Q: The target is a bacterial polyketide cyclase: MRFESSIEINGPVKKVWELIDKLEEWPQWMPSIKKIERVSKGPLVVGSQLSVTAKVSGLTVTLLMTVTEFVPEKAVVMNGKALGTNLTRFYNLEPVNGKTKVTIGGDVSGALALMACRGGRKVSAEIAQAAKKKVEESA

The starting design is a 73-residue minibinder: SEIEEIEEAIDRGDYVAALRKAARYLKRRGNHELARHVEWQLEANKDSDPDEPIVRFFLKVLAREVLKQIKAN

The two are predicted to dock like this:
């Protein structure tokens, strides 16, 4: 089950990326993300592993997420597979006439797919709006 | 048996007990990766009401999936 939300941020893609590429700081500004901790050591690259704790619709879950794409100023993609569920989260950036289009979403399958997808579009929209606010405040 | 204790807890609807028993079983059997994931969900929801409908449904699905994986190995 795929879900996504897009928003246009009044700022250059580099500025949006500087916010997004600090995954361990996401709990400070991203709604619904309570905690992110490194499980793997070293710089944040494809293959890095993080434990991510999120609260969605009154439910709190912790998943081991592996970074599968980390393309500066373009994309972060993470995949988590556990407990009969496969979850992909994506954060895509596209420059548009000096502004940035941010698309945030995911794809979920398996035992918890229905539950995870139910709030996923709304949560993605809330995160995208928080990113817009954060970037535009610092302008 | 330990598996029967997990099944009994699921059958009576005590999914927190089922998951605790399952985590102990998994650790004793050396499946630390699956045990870690179970323990993460127990910790994440330790202050939640286990009878709140969405929490209860999550714990039920989780307990059944973990038991399925235990029986497959």
């Amino acid at each position: 089950m795929r879900f996504e939300s897009s928003i246009e941020i009044n700022g250059p893609v580099k500025k949006v990326w500087e916010l997004i590429d600090k995954l361990e700081e996401w709990p400070q500004w991203m709604p619904s993300i309570k905690k992110i901790e490194r499980v793997s050591k070293g710089p944040l690259v494809v293959g890095s592993q993080l434990s991510v704790t999120a609260k969605v619709s009154g439910l709190t879950v912790t998943l081991l997420m592996t970074v599968t794409e980390f393309v500066p100023e373009k994309a972060v993609v993470m995949n988590g597979k556990a407990l009969g569920t496969n979850l992909t989260r994506f954060y895509n950036l596209e420059p548009v006439n000096g502004k940035t289009k941010v698309t945030i979403g995911g794809d979920v399958s398996g035992a918890l797919a229905l539950m995870a997808c139910r709030g996923g579009r709304k949560v993605s929209a809330e995160i995208a709006q928080a990113a817009k606010k954060k970037v535009e405040e610092s302008a | 048996s330990e598996i029967e204790e997990i099944e009994e807890a699921i059958d009576r609807g005590d999914y927190v007990a089922a998951l605790r028993k399952a985590a102990r079983y998994l650790k004793r059997r050396g499946n630390h990766e699956l045990a870690r994931h179970v323990e993460w969900q127990l910790e994440a929801n330790k202050d939640s009401d286990p009878d709140e409908p969405i929490v209860r449904f999550f714990l039920k699905v989780l307990a059944r999936e973990v038991l399925k994986q235990i029986k497959a190995n």

How does it sit on the target?

A: Binder helix 3 lies along a target strand, where Q41 and N45 hydrogen-bond to the backbone of target T62 and T60, respectively, and W40 rests against target S51, T62 and L64. Helix 4 meets a largely hydrophobic surface that includes target L59, V61, L83, L112 and M115. All structures and binding effects here are computed predictions, not experimental measurements.

Q: With that as the baseline, what does F58A do in binder helix 4?

A: Predicted affinity decreases sharply. The phenylalanine ring sits against target L59, V61 and L112, whereas the alanine design has no reliable placement. A methyl group probably leaves too much of this hydrophobic patch uncovered.

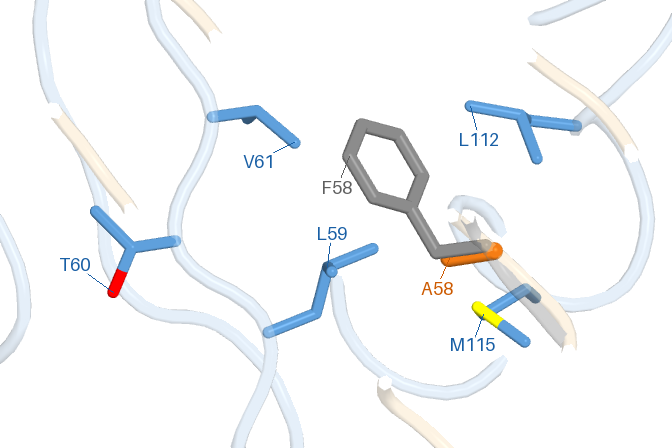
F58A near target L59, V61 and L112, with the old side chain gray, the new one orange and target residues blue. Dashes in these pictures mark polar contacts in a single prediction; the text goes by what most predictions agree on, which may be fewer bonds.

Q: What about L34E+I54V+E65D, across helices 3 and 4?

A: That design ranks lower. In the baseline, E65 meets target L83 and G84, while binder L34 and I54 only graze the surface. The new binding mode is uncertain. Aspartate may be too short at 65, but the three effects cannot be separated.

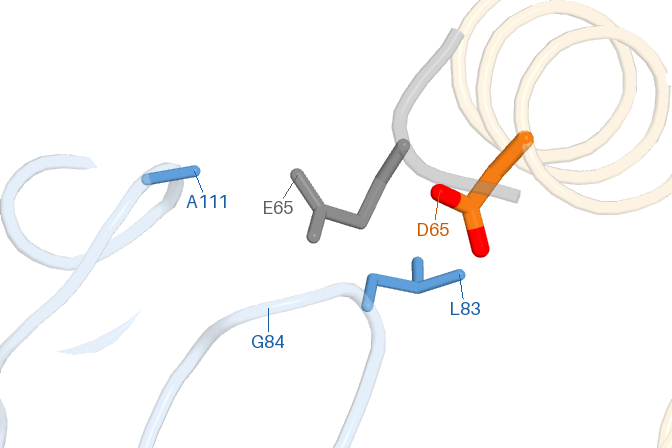
E65D beside target L83, G84 and A111.

Q: How does Q41L fare in helix 3?

A: It is predicted to be harmful. Glutamine touches target T62 and L83 and bonds to the T62 backbone. Leucine's side chain cannot form that hydrogen bond, which may be why no convincing complex emerges.

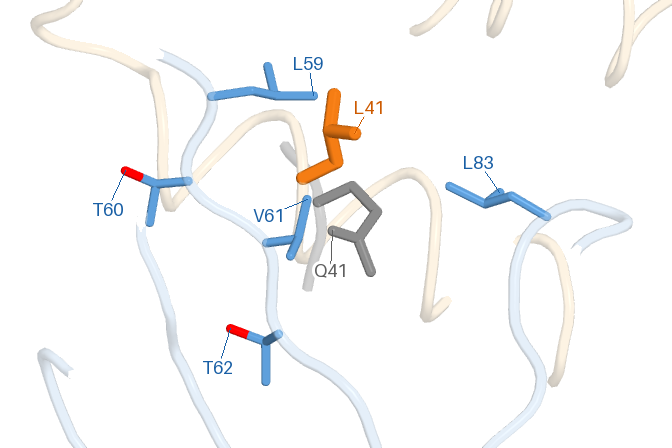
Q41L near target V61, T62 and L83.

Q: And W40L+Q41K+V61T?

A: Predicted binding is reduced, with no dependable pose. The edits remove the ring against target L64, replace the amide bonded to target T62, and add a hydroxyl where binder V61 meets target A111 and L112. Any of these could contribute.

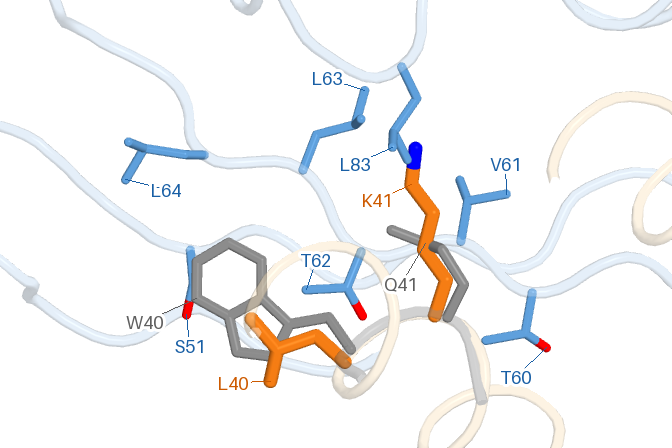
W40L and Q41K laid onto the earlier design's pose, near target S51, T62, L64 and L83.

Q: What happens with L34I in helix 3?

A: Predicted binding is essentially unchanged, so the baseline stays. Both isomers just brush target L83, as expected of a peripheral position. That target leucine gains a contact with binder V66 and loses one with Q41.

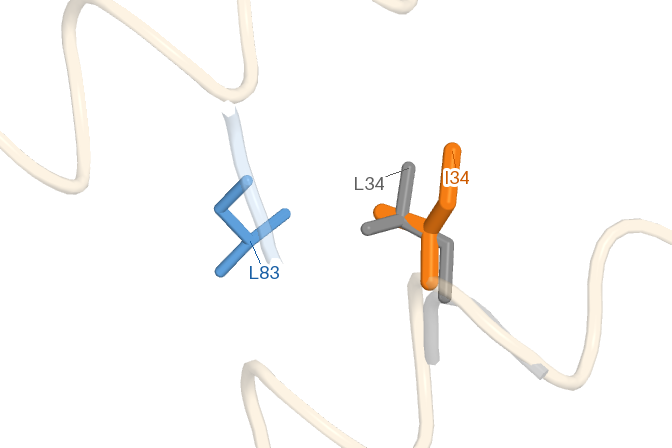
L34I beside target L83.

Q: What does Q41A do?

A: The design is less likely to bind, by the model, and its position on the target is unresolved. Alanine has neither the reach nor the amide to bond to target T62. Since leucine also ranks lower, the missing hydrogen bond is a plausible shared cause.

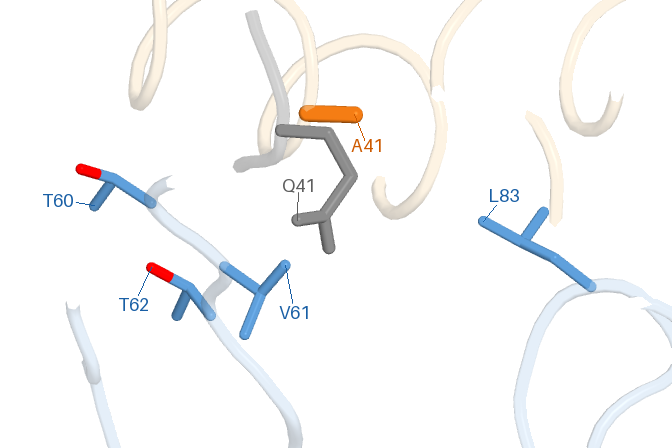
Q41A near target T60, T62 and L83.

Q: And H37D, also in helix 3?

A: Predicted affinity increases greatly, and this becomes the baseline. Histidine contacts target A82 and L83, while aspartate keeps only L83. Binder W40 picks up target L63, and binder F58 loses target L112. A smaller, negatively charged side chain may let the helix settle better, but these modest shifts do not explain so large a gain.

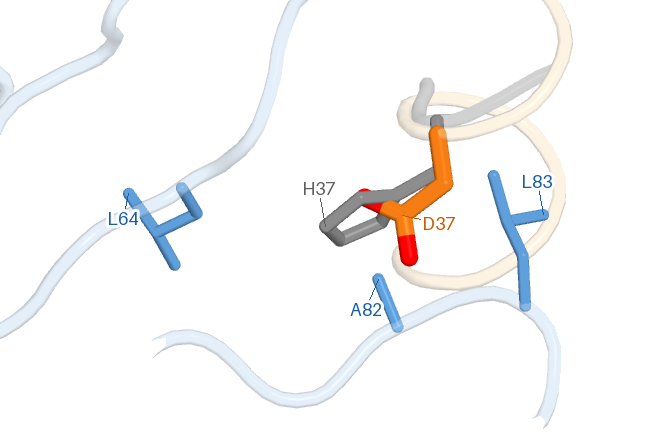
H37D with target L64, A82 and L83.

Q: With D37 in place, how does W40A+Q41H+I54W do?

A: It ranks far lower and cannot be placed with confidence. Alanine removes the broad ring lying on target S51, T62, L63 and L64. Histidine changes the reach of the group bonding to target T62, and tryptophan adds bulk near target L59. No single edit can be blamed.

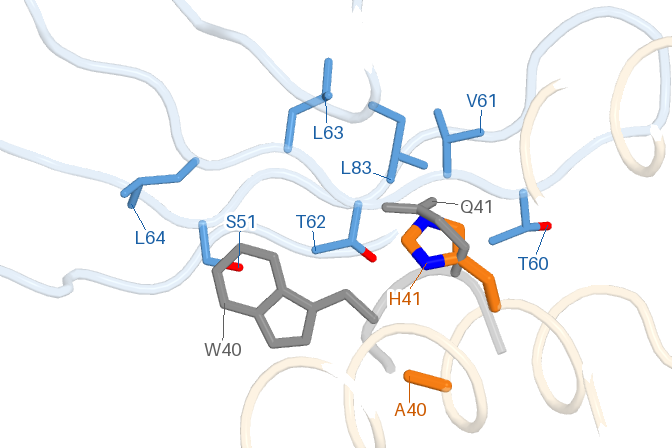
Q41H and W40A near target S51, T62, L63, L64 and L83.

Q: What comes of V38F in helix 3?

A: Predicted binding is improved, and F38 joins D37 in the baseline. Valine hardly reaches target L83, whereas phenylalanine packs against it, probably burying more hydrophobic surface. Binder D37 shifts from target L83 to A82, and binder F58 regains target L112.

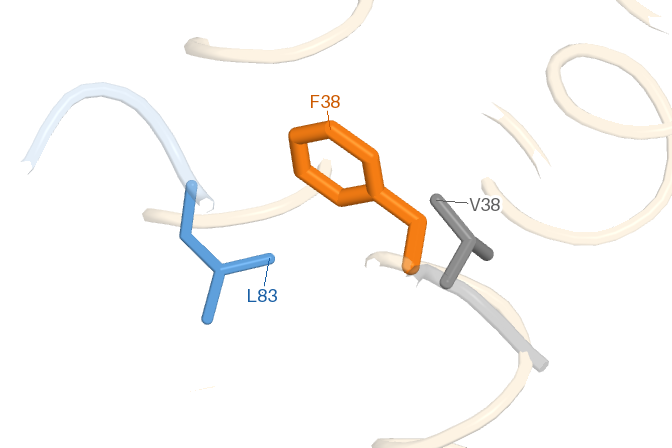
V38F beside target L83.

Q: What about D11E in helix 1?

A: It is predicted to be harmless, but brings no gain and is not kept. Neither acidic side chain makes a lasting contact with the target.

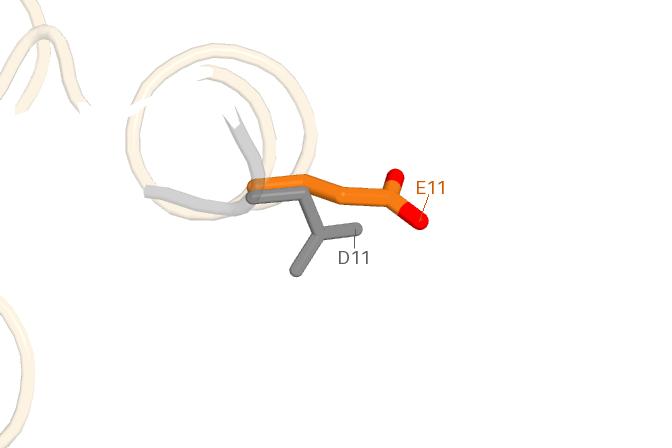
D11E, with no target residue close enough to draw.

Q: How does W40H fare in helix 3?

A: Predicted affinity decreases steeply, and no clear bound arrangement remains. Tryptophan spans target S51, T62, L63 and L64. Histidine is also aromatic, but it is probably too small and polar to cover the same stretch.

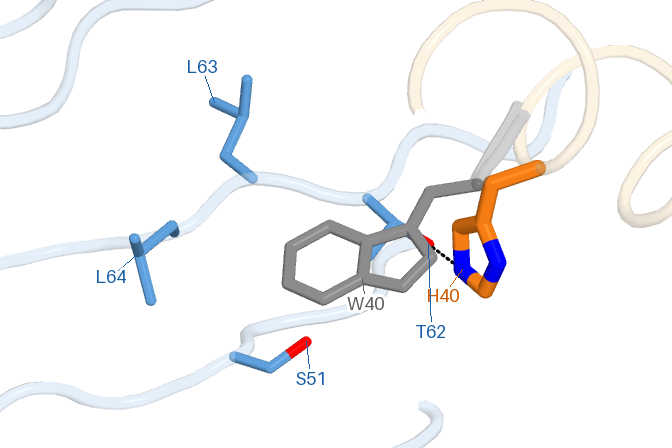
W40H with target S51, T62, L63 and L64.

Q: And N45T, further along that helix?

A: By the model, this design is much less likely to bind. Asparagine rests on target T60 and bonds to its backbone, while the threonine design has no trustworthy pose. Threonine is polar too, but its hydroxyl may not reach, and its branching near the backbone suits helices poorly.

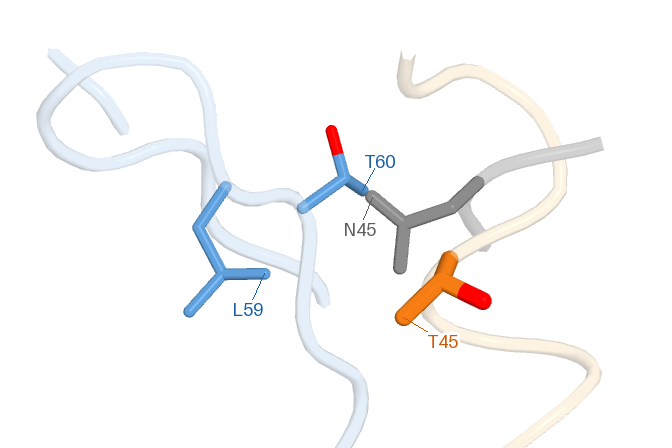
N45T near target L59 and T60.

Q: What does Q41E do?

A: It is predicted to be very harmful, leaving the complex poorly defined. Glutamate has nearly glutamine's shape, but is charged and lacks the amide's hydrogen-bond donor. This suggests that the backbone of target T62 needs a donor here.

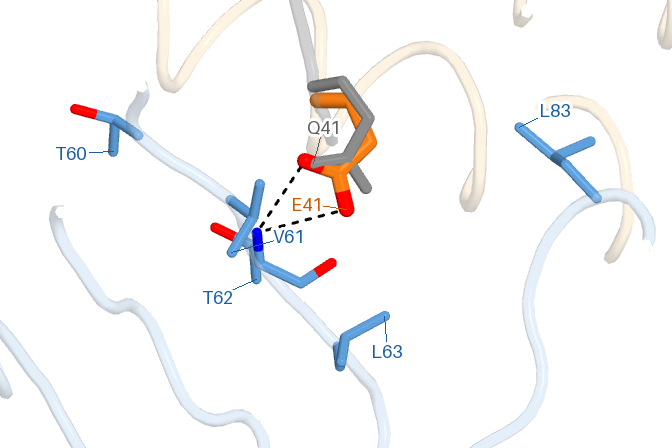
Q41E near target T62, L63 and L83.

Q: What about F58M in helix 4?

A: Predicted binding is greatly reduced. Phenylalanine contacts target L59, V61, L112 and M115. Methionine keeps only L59 and M115, although binder L62 gains target L112. Together with the alanine result, this suggests that the patch favors a broad, rigid ring over hydrophobicity alone.

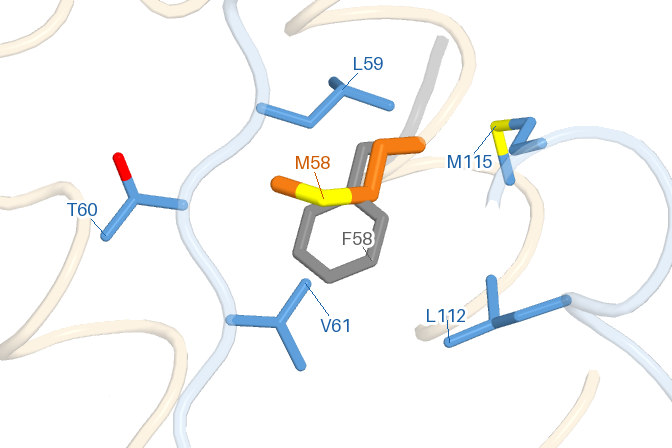
F58M among target L59, V61, L112 and M115.

Q: And I54E, in the same helix?

A: The design ranks lower. In this baseline, isoleucine lies against target L59, whereas glutamate only skims target S57 and L59. Trading a hydrophobic contact for a charge beside leucine is the likely cost.

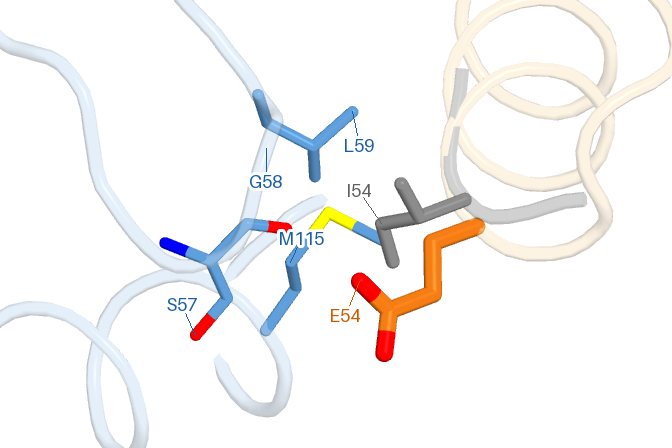
I54E near target S57, G58 and L59.

Q: How does Q41L fare now that the binder has D37 and F38?

A: Predicted affinity decreases sharply, again without a reliable pose. Leucine might suit target L83, but it cannot replace glutamine's bond to target T62, and the neighboring edits apparently do not compensate.

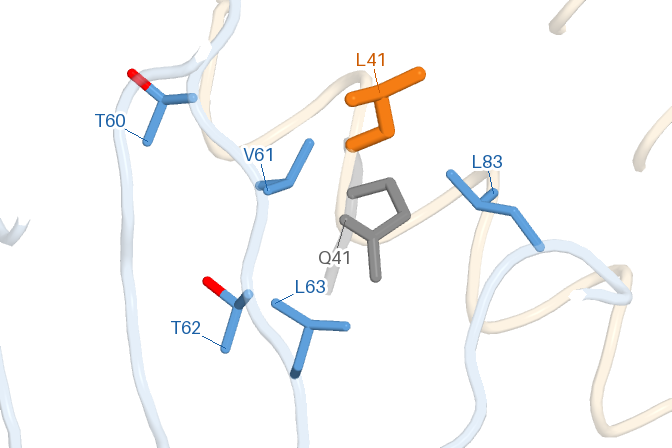
Q41L with target T62, L63 and L83.

Q: What does L34T+V55I+V66A do, across helices 3 and 4?

A: It ranks higher, and all three edits enter the baseline. Binder V55 only grazes target G58 and L59, while the longer isoleucine packs against L59. Binder positions 34 and 66 have no persistent contact before or after, and W40 loses target S51. The added packing is a plausible reason for the gain, but no design isolates it.

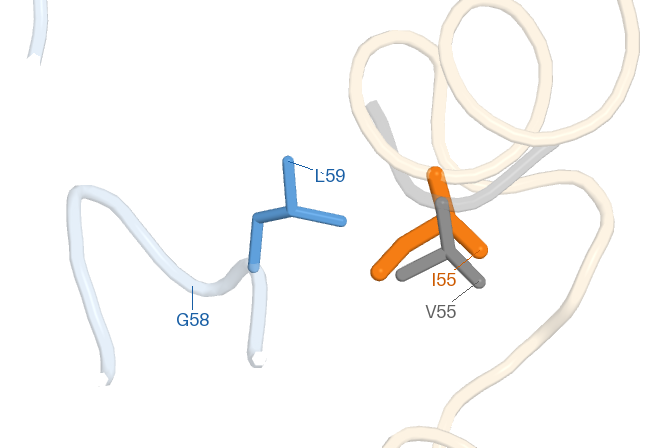
V55I beside target G58 and L59.

Q: Which design is best overall?

A: The one carrying L34T+H37D+V38F+V55I+V66A, which ranks far higher than the start and has a confidently predicted interface: SEIEEIEEAIDRGDYVAALRKAARYLKRRGNHETARDFEWQLEANKDSDPDEPIIRFFLKVLAREALKQIKAN

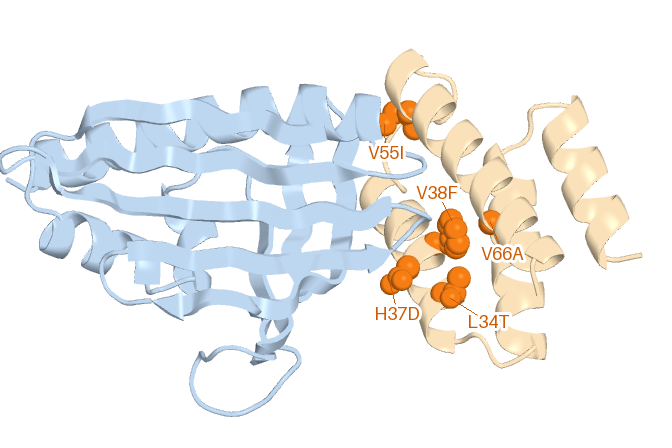
The whole final complex, with the target pale blue, the binder pale orange and side chains that differ from the start as orange spheres.

Q: What does this target want from a binder?

A: The predictions favor hydrogen bonds to a strand's backbone, surrounded by hydrophobic packing. On binder helix 3, that means the amides of Q41 and N45 for target T62 and T60, and the large ring of W40 across target T62, L63 and L64. They also prefer aspartate to histidine at 37, beside target A82, and phenylalanine to valine at 38, against target L83.

On helix 4, they favor F58 among target L59, V61, L112 and M115, and a hydrophobic residue at 54, perhaps aided by I55 against target L59. Binder F57, V61, L62 and E65 extend the interface, though none is edited alone.

The changes to avoid, by the model, are replacing either amide, even with another polar group, giving up the large rings at binder positions 40 and 58, and putting a negative charge at 54.